# Mutating a nanobody against an HTH merR-type domain-containing protein

The target was an HTH merR-type domain-containing protein from unclassified Candidatus Dependentiae.

Target sequence (possibly a single domain): MAQWLIKEISDLTKVSVRMLHHYDKLGLLKPSVRASNNYRYYSEQDLAKLQQIIALKFFGFGLGQIKNILQKN

Starting nanobody (numbered sequentially, like the target): QVQLVESGGGLVQAGGSLRLSCAASGRTSSFLAMGWFRQAPGKEREFVAVVYYINGRTDYAHSVKGRFTISRDNAKNTVYLQMNSLKPEDTAVYYCAVATPFTEGSDYAYWGQGTQVTVSS

A model of the two together, with the target as the first chain:
Amino acid sequence: MAQWLIKEISDLTKVSVRMLHHYDKLGLLKPSVRASNNYRYYSEQDLAKLQQIIALKFFGFGLGQIKNILQKN
Amino acid sequence: QVQLVESGGGLVQAGGSLRLSCAASGRTSSFLAMGWFRQAPGKEREFVAVVYYINGRTDYAHSVKGRFTISRDNAKNTVYLQMNSLKPEDTAVYYCAVATPFTEGSDYAYWGQGTQVTVSS
């Protein structure tokens, strides 16, 4: 299954590493795969969730609203 | 590339109904969300309604909840906006928009040209 380090998913999605760290701090999106103490990876499911976040931001939702929308189901 | 074509706009009396359609063509295989915005003269474009493709969930601006319904066709290339109990305040150009996955050389979002809705008192 495909997995990405933070820089790789940042390059793929054009979401900055800083913004991805912010999503992690907020509990909105975390890299869900751990290979070792120093490395975390985003899974295919994490990428799909990130793309949903991008779509919701495009439609004008704030990050708090997005977190609530994605967590209710 | 994705192209969006809106239709169904027009002049209607207050209390009436209209149904807008937005047909997507081109690279349509992986839409994330599709929806409607509107812009009245001298105002900023505002969100109206959205449907999310992963789970079919819908969301609406507070001002249209209970009056407007967004839906999509079985092929998921067309979205509709059923607008009931229309008010003069609903007068605007209505724009269709789609959010897509970022892929090589593509944009995250595409916009239609807009369709005018005019609600007379």

All structures and outcomes here were computed, and none was tested by experiment.

## Mutant 1: L32V/F102H

Binder L32, in CDR1, lay against target Q51 and A55, while F102, in CDR3, covered target L12, T13 and K14. The way I see it, L32V/F102H was a predicted loss for binding. The mutant could not be placed reliably on the target. Shortening the leucine or making the ring polar may have cost nonpolar contact, but I could not separate the two.

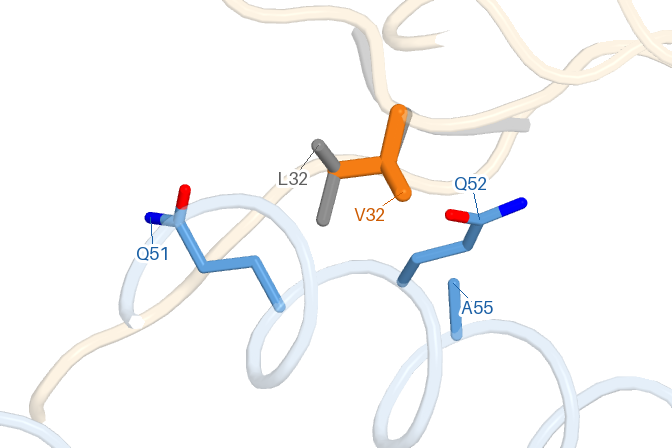
L32V near target Q51, Q52 and A55, with the old side chain gray, the new one orange and target residues blue. Only one of the repeated predictions is pictured each time, with dashes for its possible hydrogen bonds; the discussion ignores those that don't recur across predictions.

## Mutant 2: P101V

Binder P101, in CDR3, only grazed target Q51. P101V left the nanobody a much stronger predicted binder and became the incumbent. The pose shifted, with V101 against target F58. Binder L32 traded target Q51 for I54 and F58, and binder F37 reached target F61, while binder F47 and V50 left target F59. Valine probably offered useful nonpolar surface, and removing proline may have let the loop settle differently.

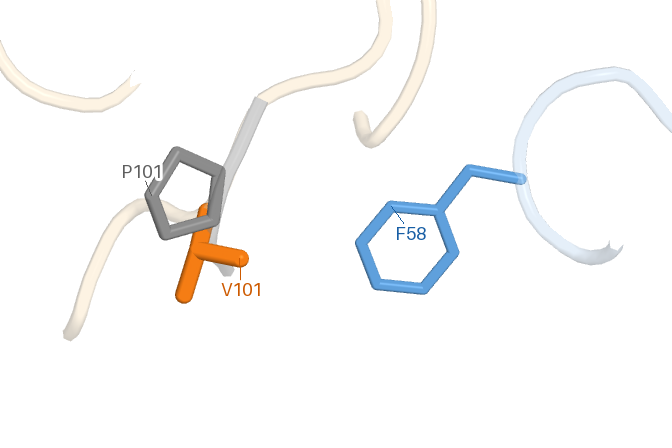
P101V and target F58, with the old binder superimposed on the new pose.

## Mutant 3: R57Y/T100W

In CDR2, binder R57 hydrogen-bonded to the backbone of target L70 and rested on L70 and N73. T100, in CDR3, brushed target F58. With R57Y/T100W, the binder was expected to bind far less tightly. No dependable pose emerged. Tyrosine may have been unable to replace arginine's flexible hydrogen bonding, or tryptophan may have been too bulky.

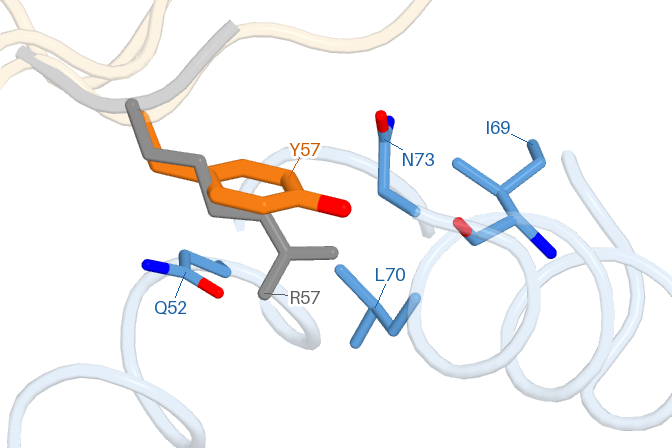
R57Y placed on the earlier pose, near target Q52, I69, L70 and N73.

## Mutant 4: I54W

Binder I54, in CDR2, touched target A48 and Q51. As I read it, I54W was a predicted gain for binding, and it joined P101V in the incumbent. W54 lay across target Q52, L56 and L70. The pose moved again, reversing the earlier exchanges: binder L32 returned to target Q51, and binder F47 and V50 to target F59. The broad indole seemed able to cover leucines that isoleucine had not reached.

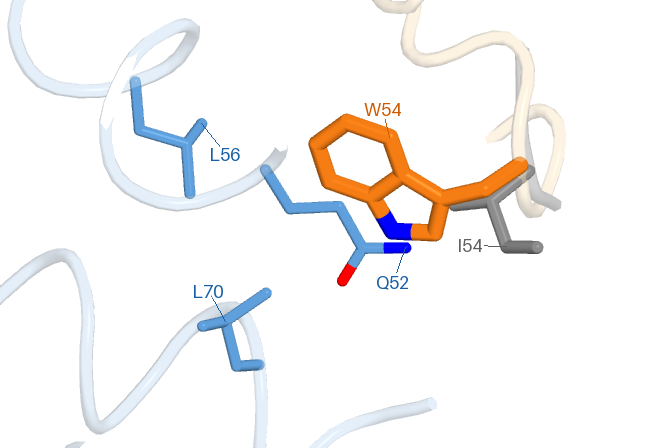
I54W with target Q52, L56 and L70, the old binder overlaid on the new pose.

## Mutant 5: Y52S

Binder Y52, in CDR2, sat on target L56 and I69. Y52S left the nanobody about as good a binder in the prediction, and the incumbent stayed. Serine only skimmed target L56, but binder R57, D59 and A97 picked up target I69, F61 and F59, respectively. Those contacts may have made up for the missing ring.

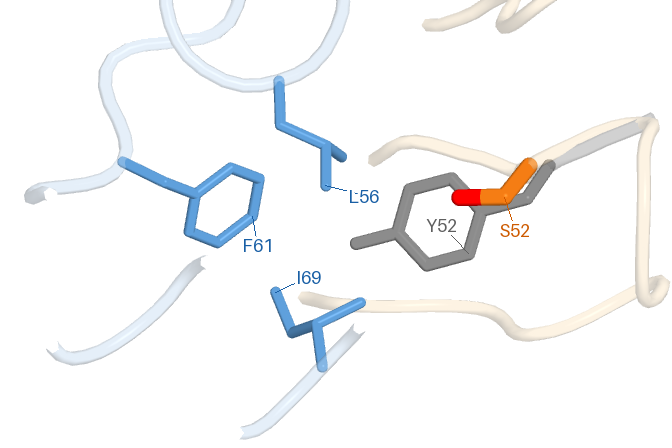
Y52S beside target L56, F61 and I69.

## Mutant 6: W54Q/R57M

Binder W54 spanned target Q52, L56 and L70, and R57 now just reached target K72. With W54Q/R57M, the expected binding was much weaker. Q54 hydrogen-bonded to target Q52 but left the leucines, and M57 found no lasting partner. Binder F102 also lost target K14. I suspected that an exposed hydrogen bond was poor compensation for nonpolar packing, though methionine could have shared the blame.

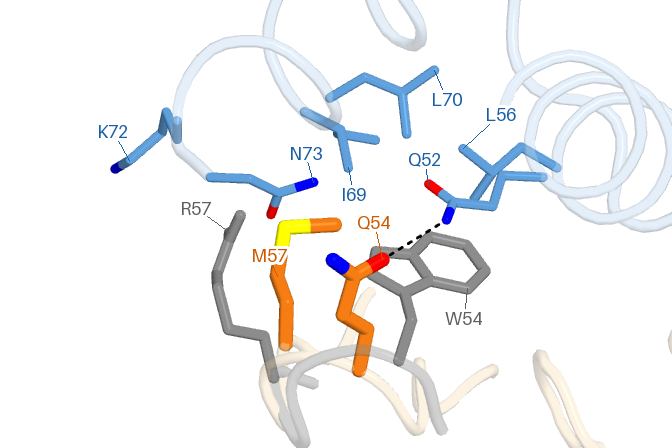
W54Q/R57M among target Q52, L56, I69, L70, K72 and N73.

## Mutant 7: L32K/Y108F

Binder L32 touched target Q51 and A55. Y108, in CDR3, hydrogen-bonded to the backbone of target T13 and leaned on target I54. To my eye, L32K/Y108F was a large predicted loss for binding. In a shifted pose, K32 barely met target Q51, F108 barely met target F58, and binder F102 lost target T13 and K14. Either a charge near the helix face or the missing hydroxyl could have been responsible.

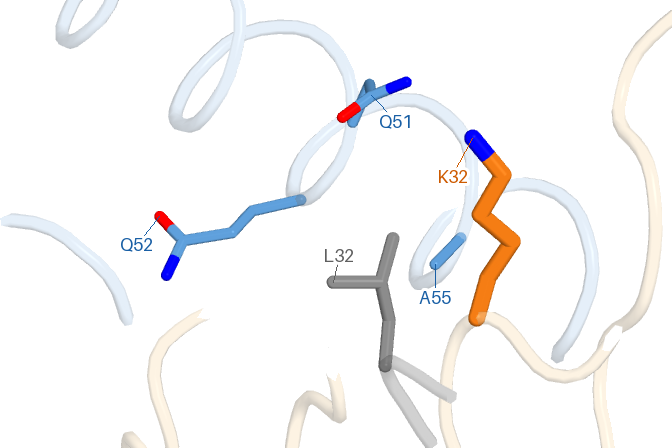
L32K next to target Q51, Q52 and A55.

## Mutant 8: V101T

In the incumbent's pose, binder V101 rested on target Q51. V101T left the nanobody a far weaker predicted binder. It docked differently, with T101 against target F58. Threonine is nearly valine's shape, with a hydroxyl replacing a methyl, so the position appeared to need a nonpolar side chain. Since proline had also done worse, valine's branching or backbone freedom probably mattered too.

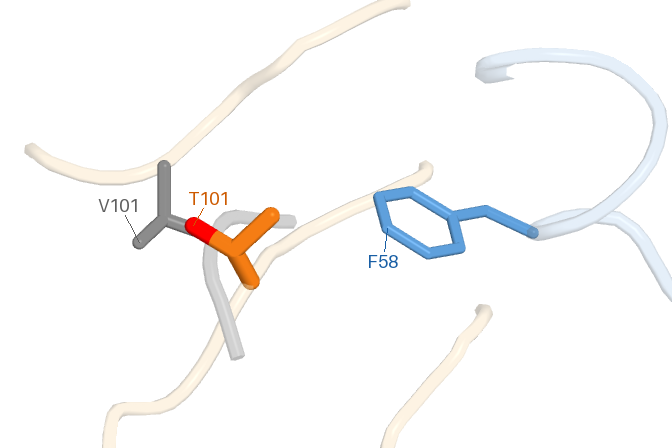
V101T and target F58, with the old binder superimposed on the new pose.

## Mutant 9: G35V

Binder G35, in CDR1, made glancing contact with target F59. With G35V, the binder was expected to bind less tightly. V35 packed against that ring, as did binder A97 and A99, but binder A33, F47 and V50 all lost it. Glycine had probably been leaving room for F59 to sit among those residues.

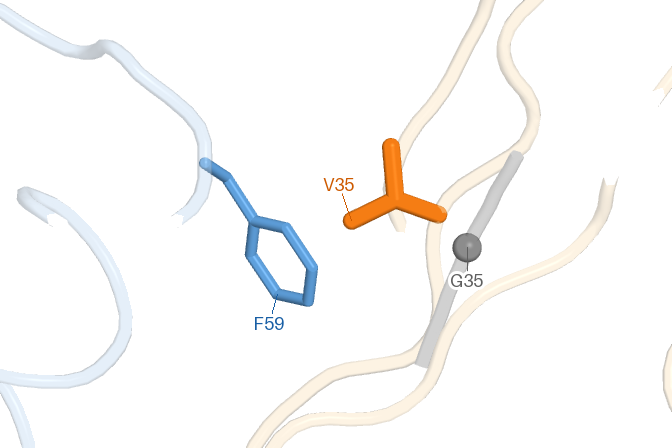
G35V beside target F59.

## Mutant 10: V50I

Binder V50, in CDR2, contacted target F59 and F61. The way I see it, V50I was a heavy loss for predicted binding. I50 kept target F59 but not F61, while binder A33 lost target F59 and W54 lost target L56. The fit was apparently so close that one extra carbon disturbed the neighbors.

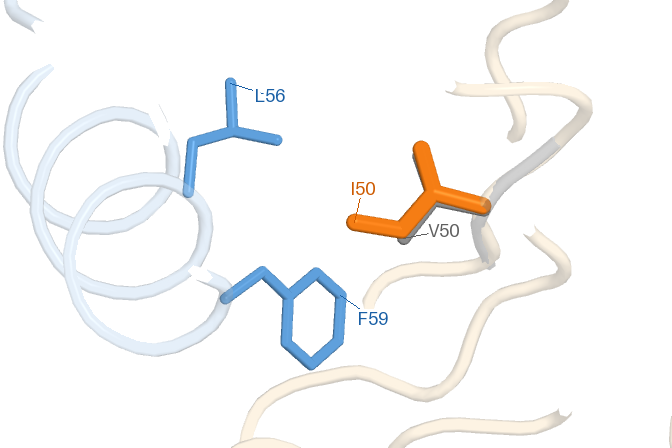
V50I with target L56 and F59, the old binder overlaid on the new pose.

## Mutant 11: N55F

Binder N55, in CDR2, lightly touched target N73. N55F left the nanobody a weaker binder, as modelled. F55 settled on target A48, Q51 and Q52 as the pose shifted. Binder L32 moved from target Q51 to F58, and binder F47 and V50 left target F59, with F47 reaching target I69. The new ring may have drawn the binder toward a less rewarding, more polar patch.

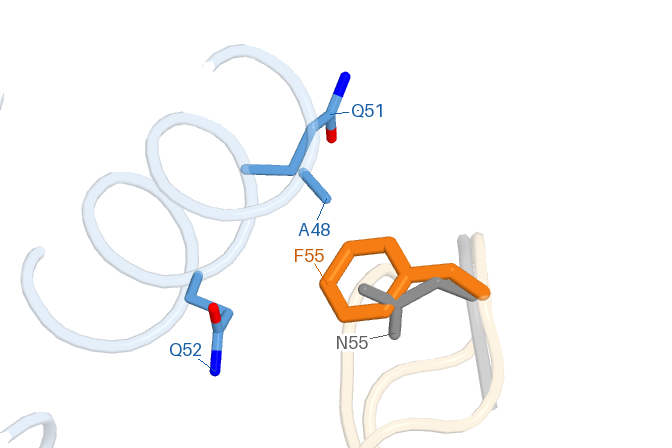
N55F with target A48, Q51 and Q52, the old binder overlaid on the new pose.

## Mutant 12: W54L

Binder W54 covered target Q52, L56 and L70. With W54L, the binder was expected to hold on less tightly. L54 touched only target A48, and the pose slid toward the one seen with isoleucine, taking binder F47 and V50 off target F59. Being hydrophobic was evidently not enough here, and tryptophan's size seemed to matter.

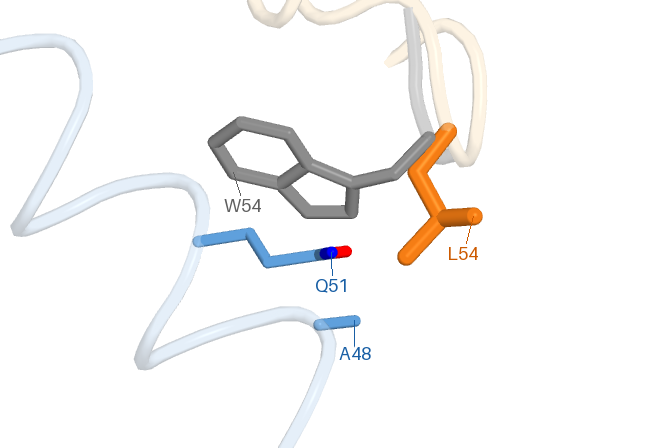
W54L with target A48 and Q51, the old binder overlaid on the new pose.

## Mutant 13: M34W/A109V

Binder M34, in CDR1, grazed target F59, and A109, in CDR3, lay on target F58. As I read it, M34W/A109V was a large predicted loss for binding. V109 touched target F58 and F59, while W34 had no stable target contact. The pose shifted, and binder V50 lost both target F59 and F61. Valine may have crowded the rings, or tryptophan may have strained the nanobody's core, where this side chain usually points.

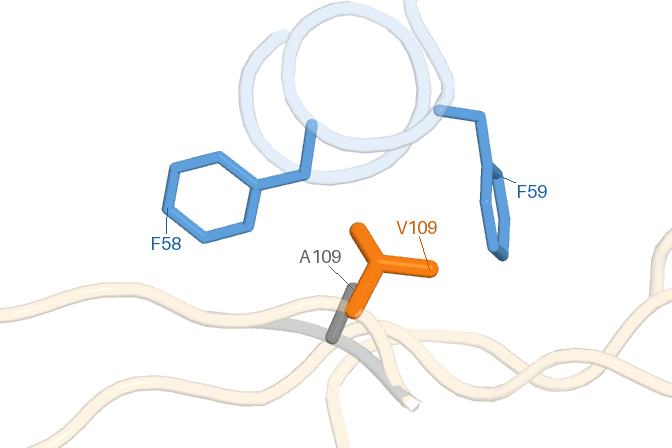
A109V with target F58 and F59, the old binder overlaid on the new pose.

## Mutant 14: A99D/E104T

In CDR3, binder A99 touched target A55, and E104 had no consistent partner. A99D/E104T left the nanobody a stronger predicted binder, and both mutations entered the incumbent. D99 stayed on target A55, and T104 brushed target L12. The backbone of binder G105 gained a hydrogen bond to target Q51, and binder R57 and D59 packed on target K72 and F61, respectively. Binder F102 lost target T13 and K14. I inferred a favorable rearrangement of CDR3, but could credit neither mutation alone.

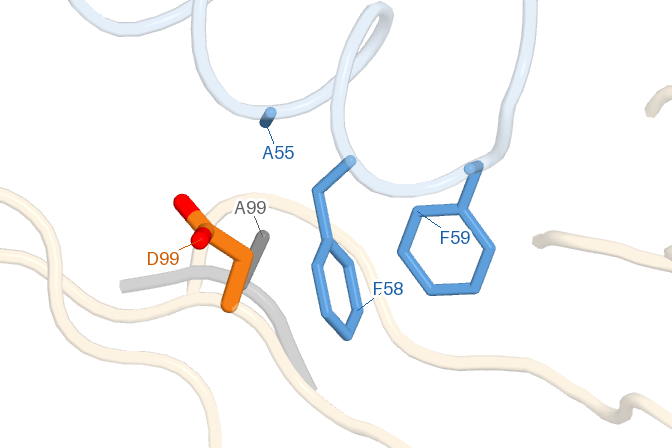
A99D near target A55, F58 and F59.

## Mutant 15: W54L/S106D

Binder W54 still lay over target Q52, L56 and L70, while S106, in CDR3, skimmed target L12, T13 and K14. With W54L/S106D, the binder was expected to bind much less tightly. No trustworthy pose was found. W54L had already hurt the previous incumbent and probably contributed again. Aspartate may have added to the damage despite the nearby target lysine, but it was not tried alone.

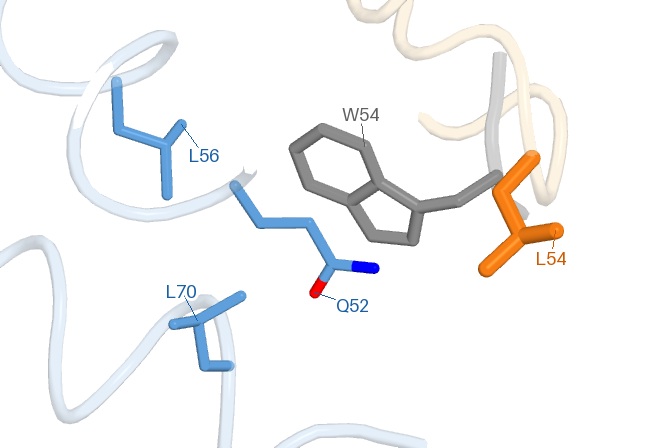
W54L placed on the earlier pose, near target Q52, L56 and L70.

## Mutant 16: D59E

Binder D59, in CDR2, lay against target F61. To my eye, D59E was a major predicted loss for binding. E59 kept that contact, and binder D99 gained target F58. However, binder G105 lost its hydrogen bond to target Q51, and binder D107 left target Q51 and I54. With the charge unchanged, length was the likely problem, although the local contacts did not explain the effect on CDR3.

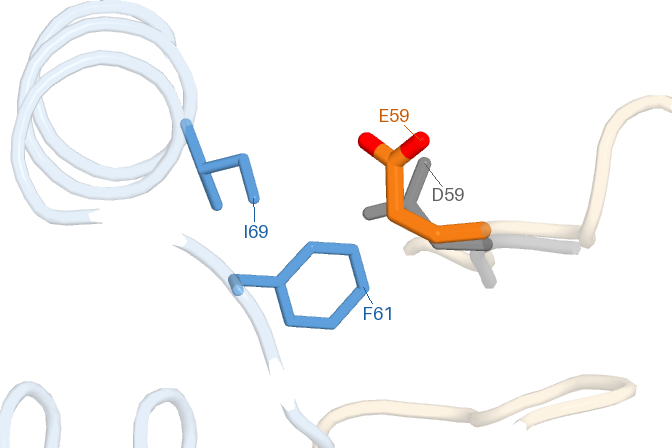
D59E beside target F61 and I69.

## Mutant 17: R57L/G105R

Binder R57 lay along target K72 and hydrogen-bonded to its backbone, while the backbone of G105 hydrogen-bonded to target Q51. R57L/G105R left the nanobody a weaker predicted binder. L57 scarcely reached target K72, R105 made no steady contact, and binder D107 again left target Q51 and I54. New packing by binder F37 and D99 on target F58 apparently could not offset the lost hydrogen bonds. Each mutation may have contributed.

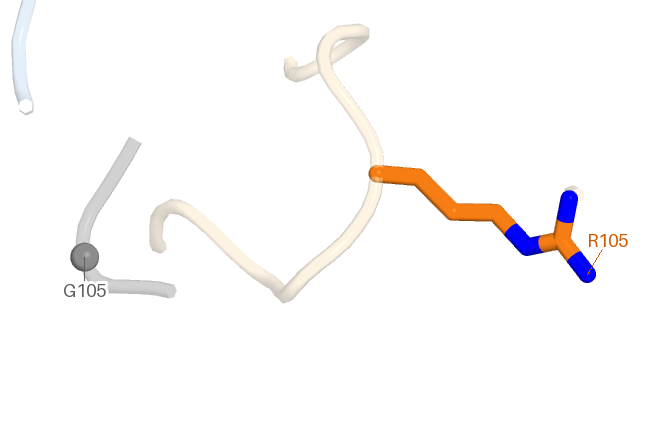
G105R with the old binder overlaid on the new pose and no target residue near enough to draw.

## What this target wants from a binder

The best design was mutant 14, carrying I54W/A99D/P101V/E104T. It was predicted to bind far better than the starting nanobody, with a confidently modelled interface.

Final sequence: QVQLVESGGGLVQAGGSLRLSCAASGRTSSFLAMGWFRQAPGKEREFVAVVYYWNGRTDYAHSVKGRFTISRDNAKNTVYLQMNSLKPEDTAVYYCAVDTVFTTGSDYAYWGQGTQVTVSS

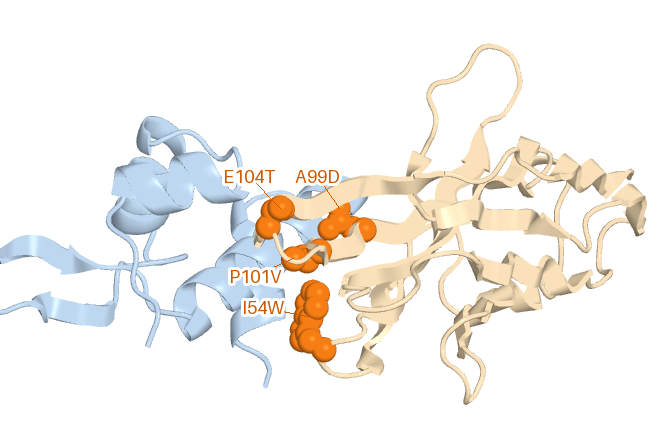
The final complex, with the target pale blue, the binder pale orange and side chains that differ from the start as orange spheres.

The predictions favored a close nonpolar fit around target F58, F59 and F61. Binder A97, A109 and framework W111 met target F58. Binder A33, V50 and framework F37 and F47 surrounded target F59, with F47, V50 and D59 also touching target F61. Small residues suited this region, and enlarging binder G35, V50 or D59 each weakened predicted binding.

Beside that center, the predictions favored a large aromatic at binder position 54, covering target Q52, L56 and L70, and nonpolar valine at 101, against target Q51. Binder L32 lay on target Q51 and A55, while the ring of binder Y52 appeared dispensable.

At the edges, the favored design had hydrogen bonds from binder R57 to the target K72 backbone and from the binder G105 backbone to target Q51, with binder D107 against target Q51 and I54. The evidence for keeping binder L32, R57 and G105, and for D99 and T104, came only from paired mutations.

The predictions argued against extra bulk around the target's phenylalanines, smaller side chains at binder position 54, a phenyl ring at 55 and a hydroxyl at 101. A new contact was often a poor trade when it displaced those already in place.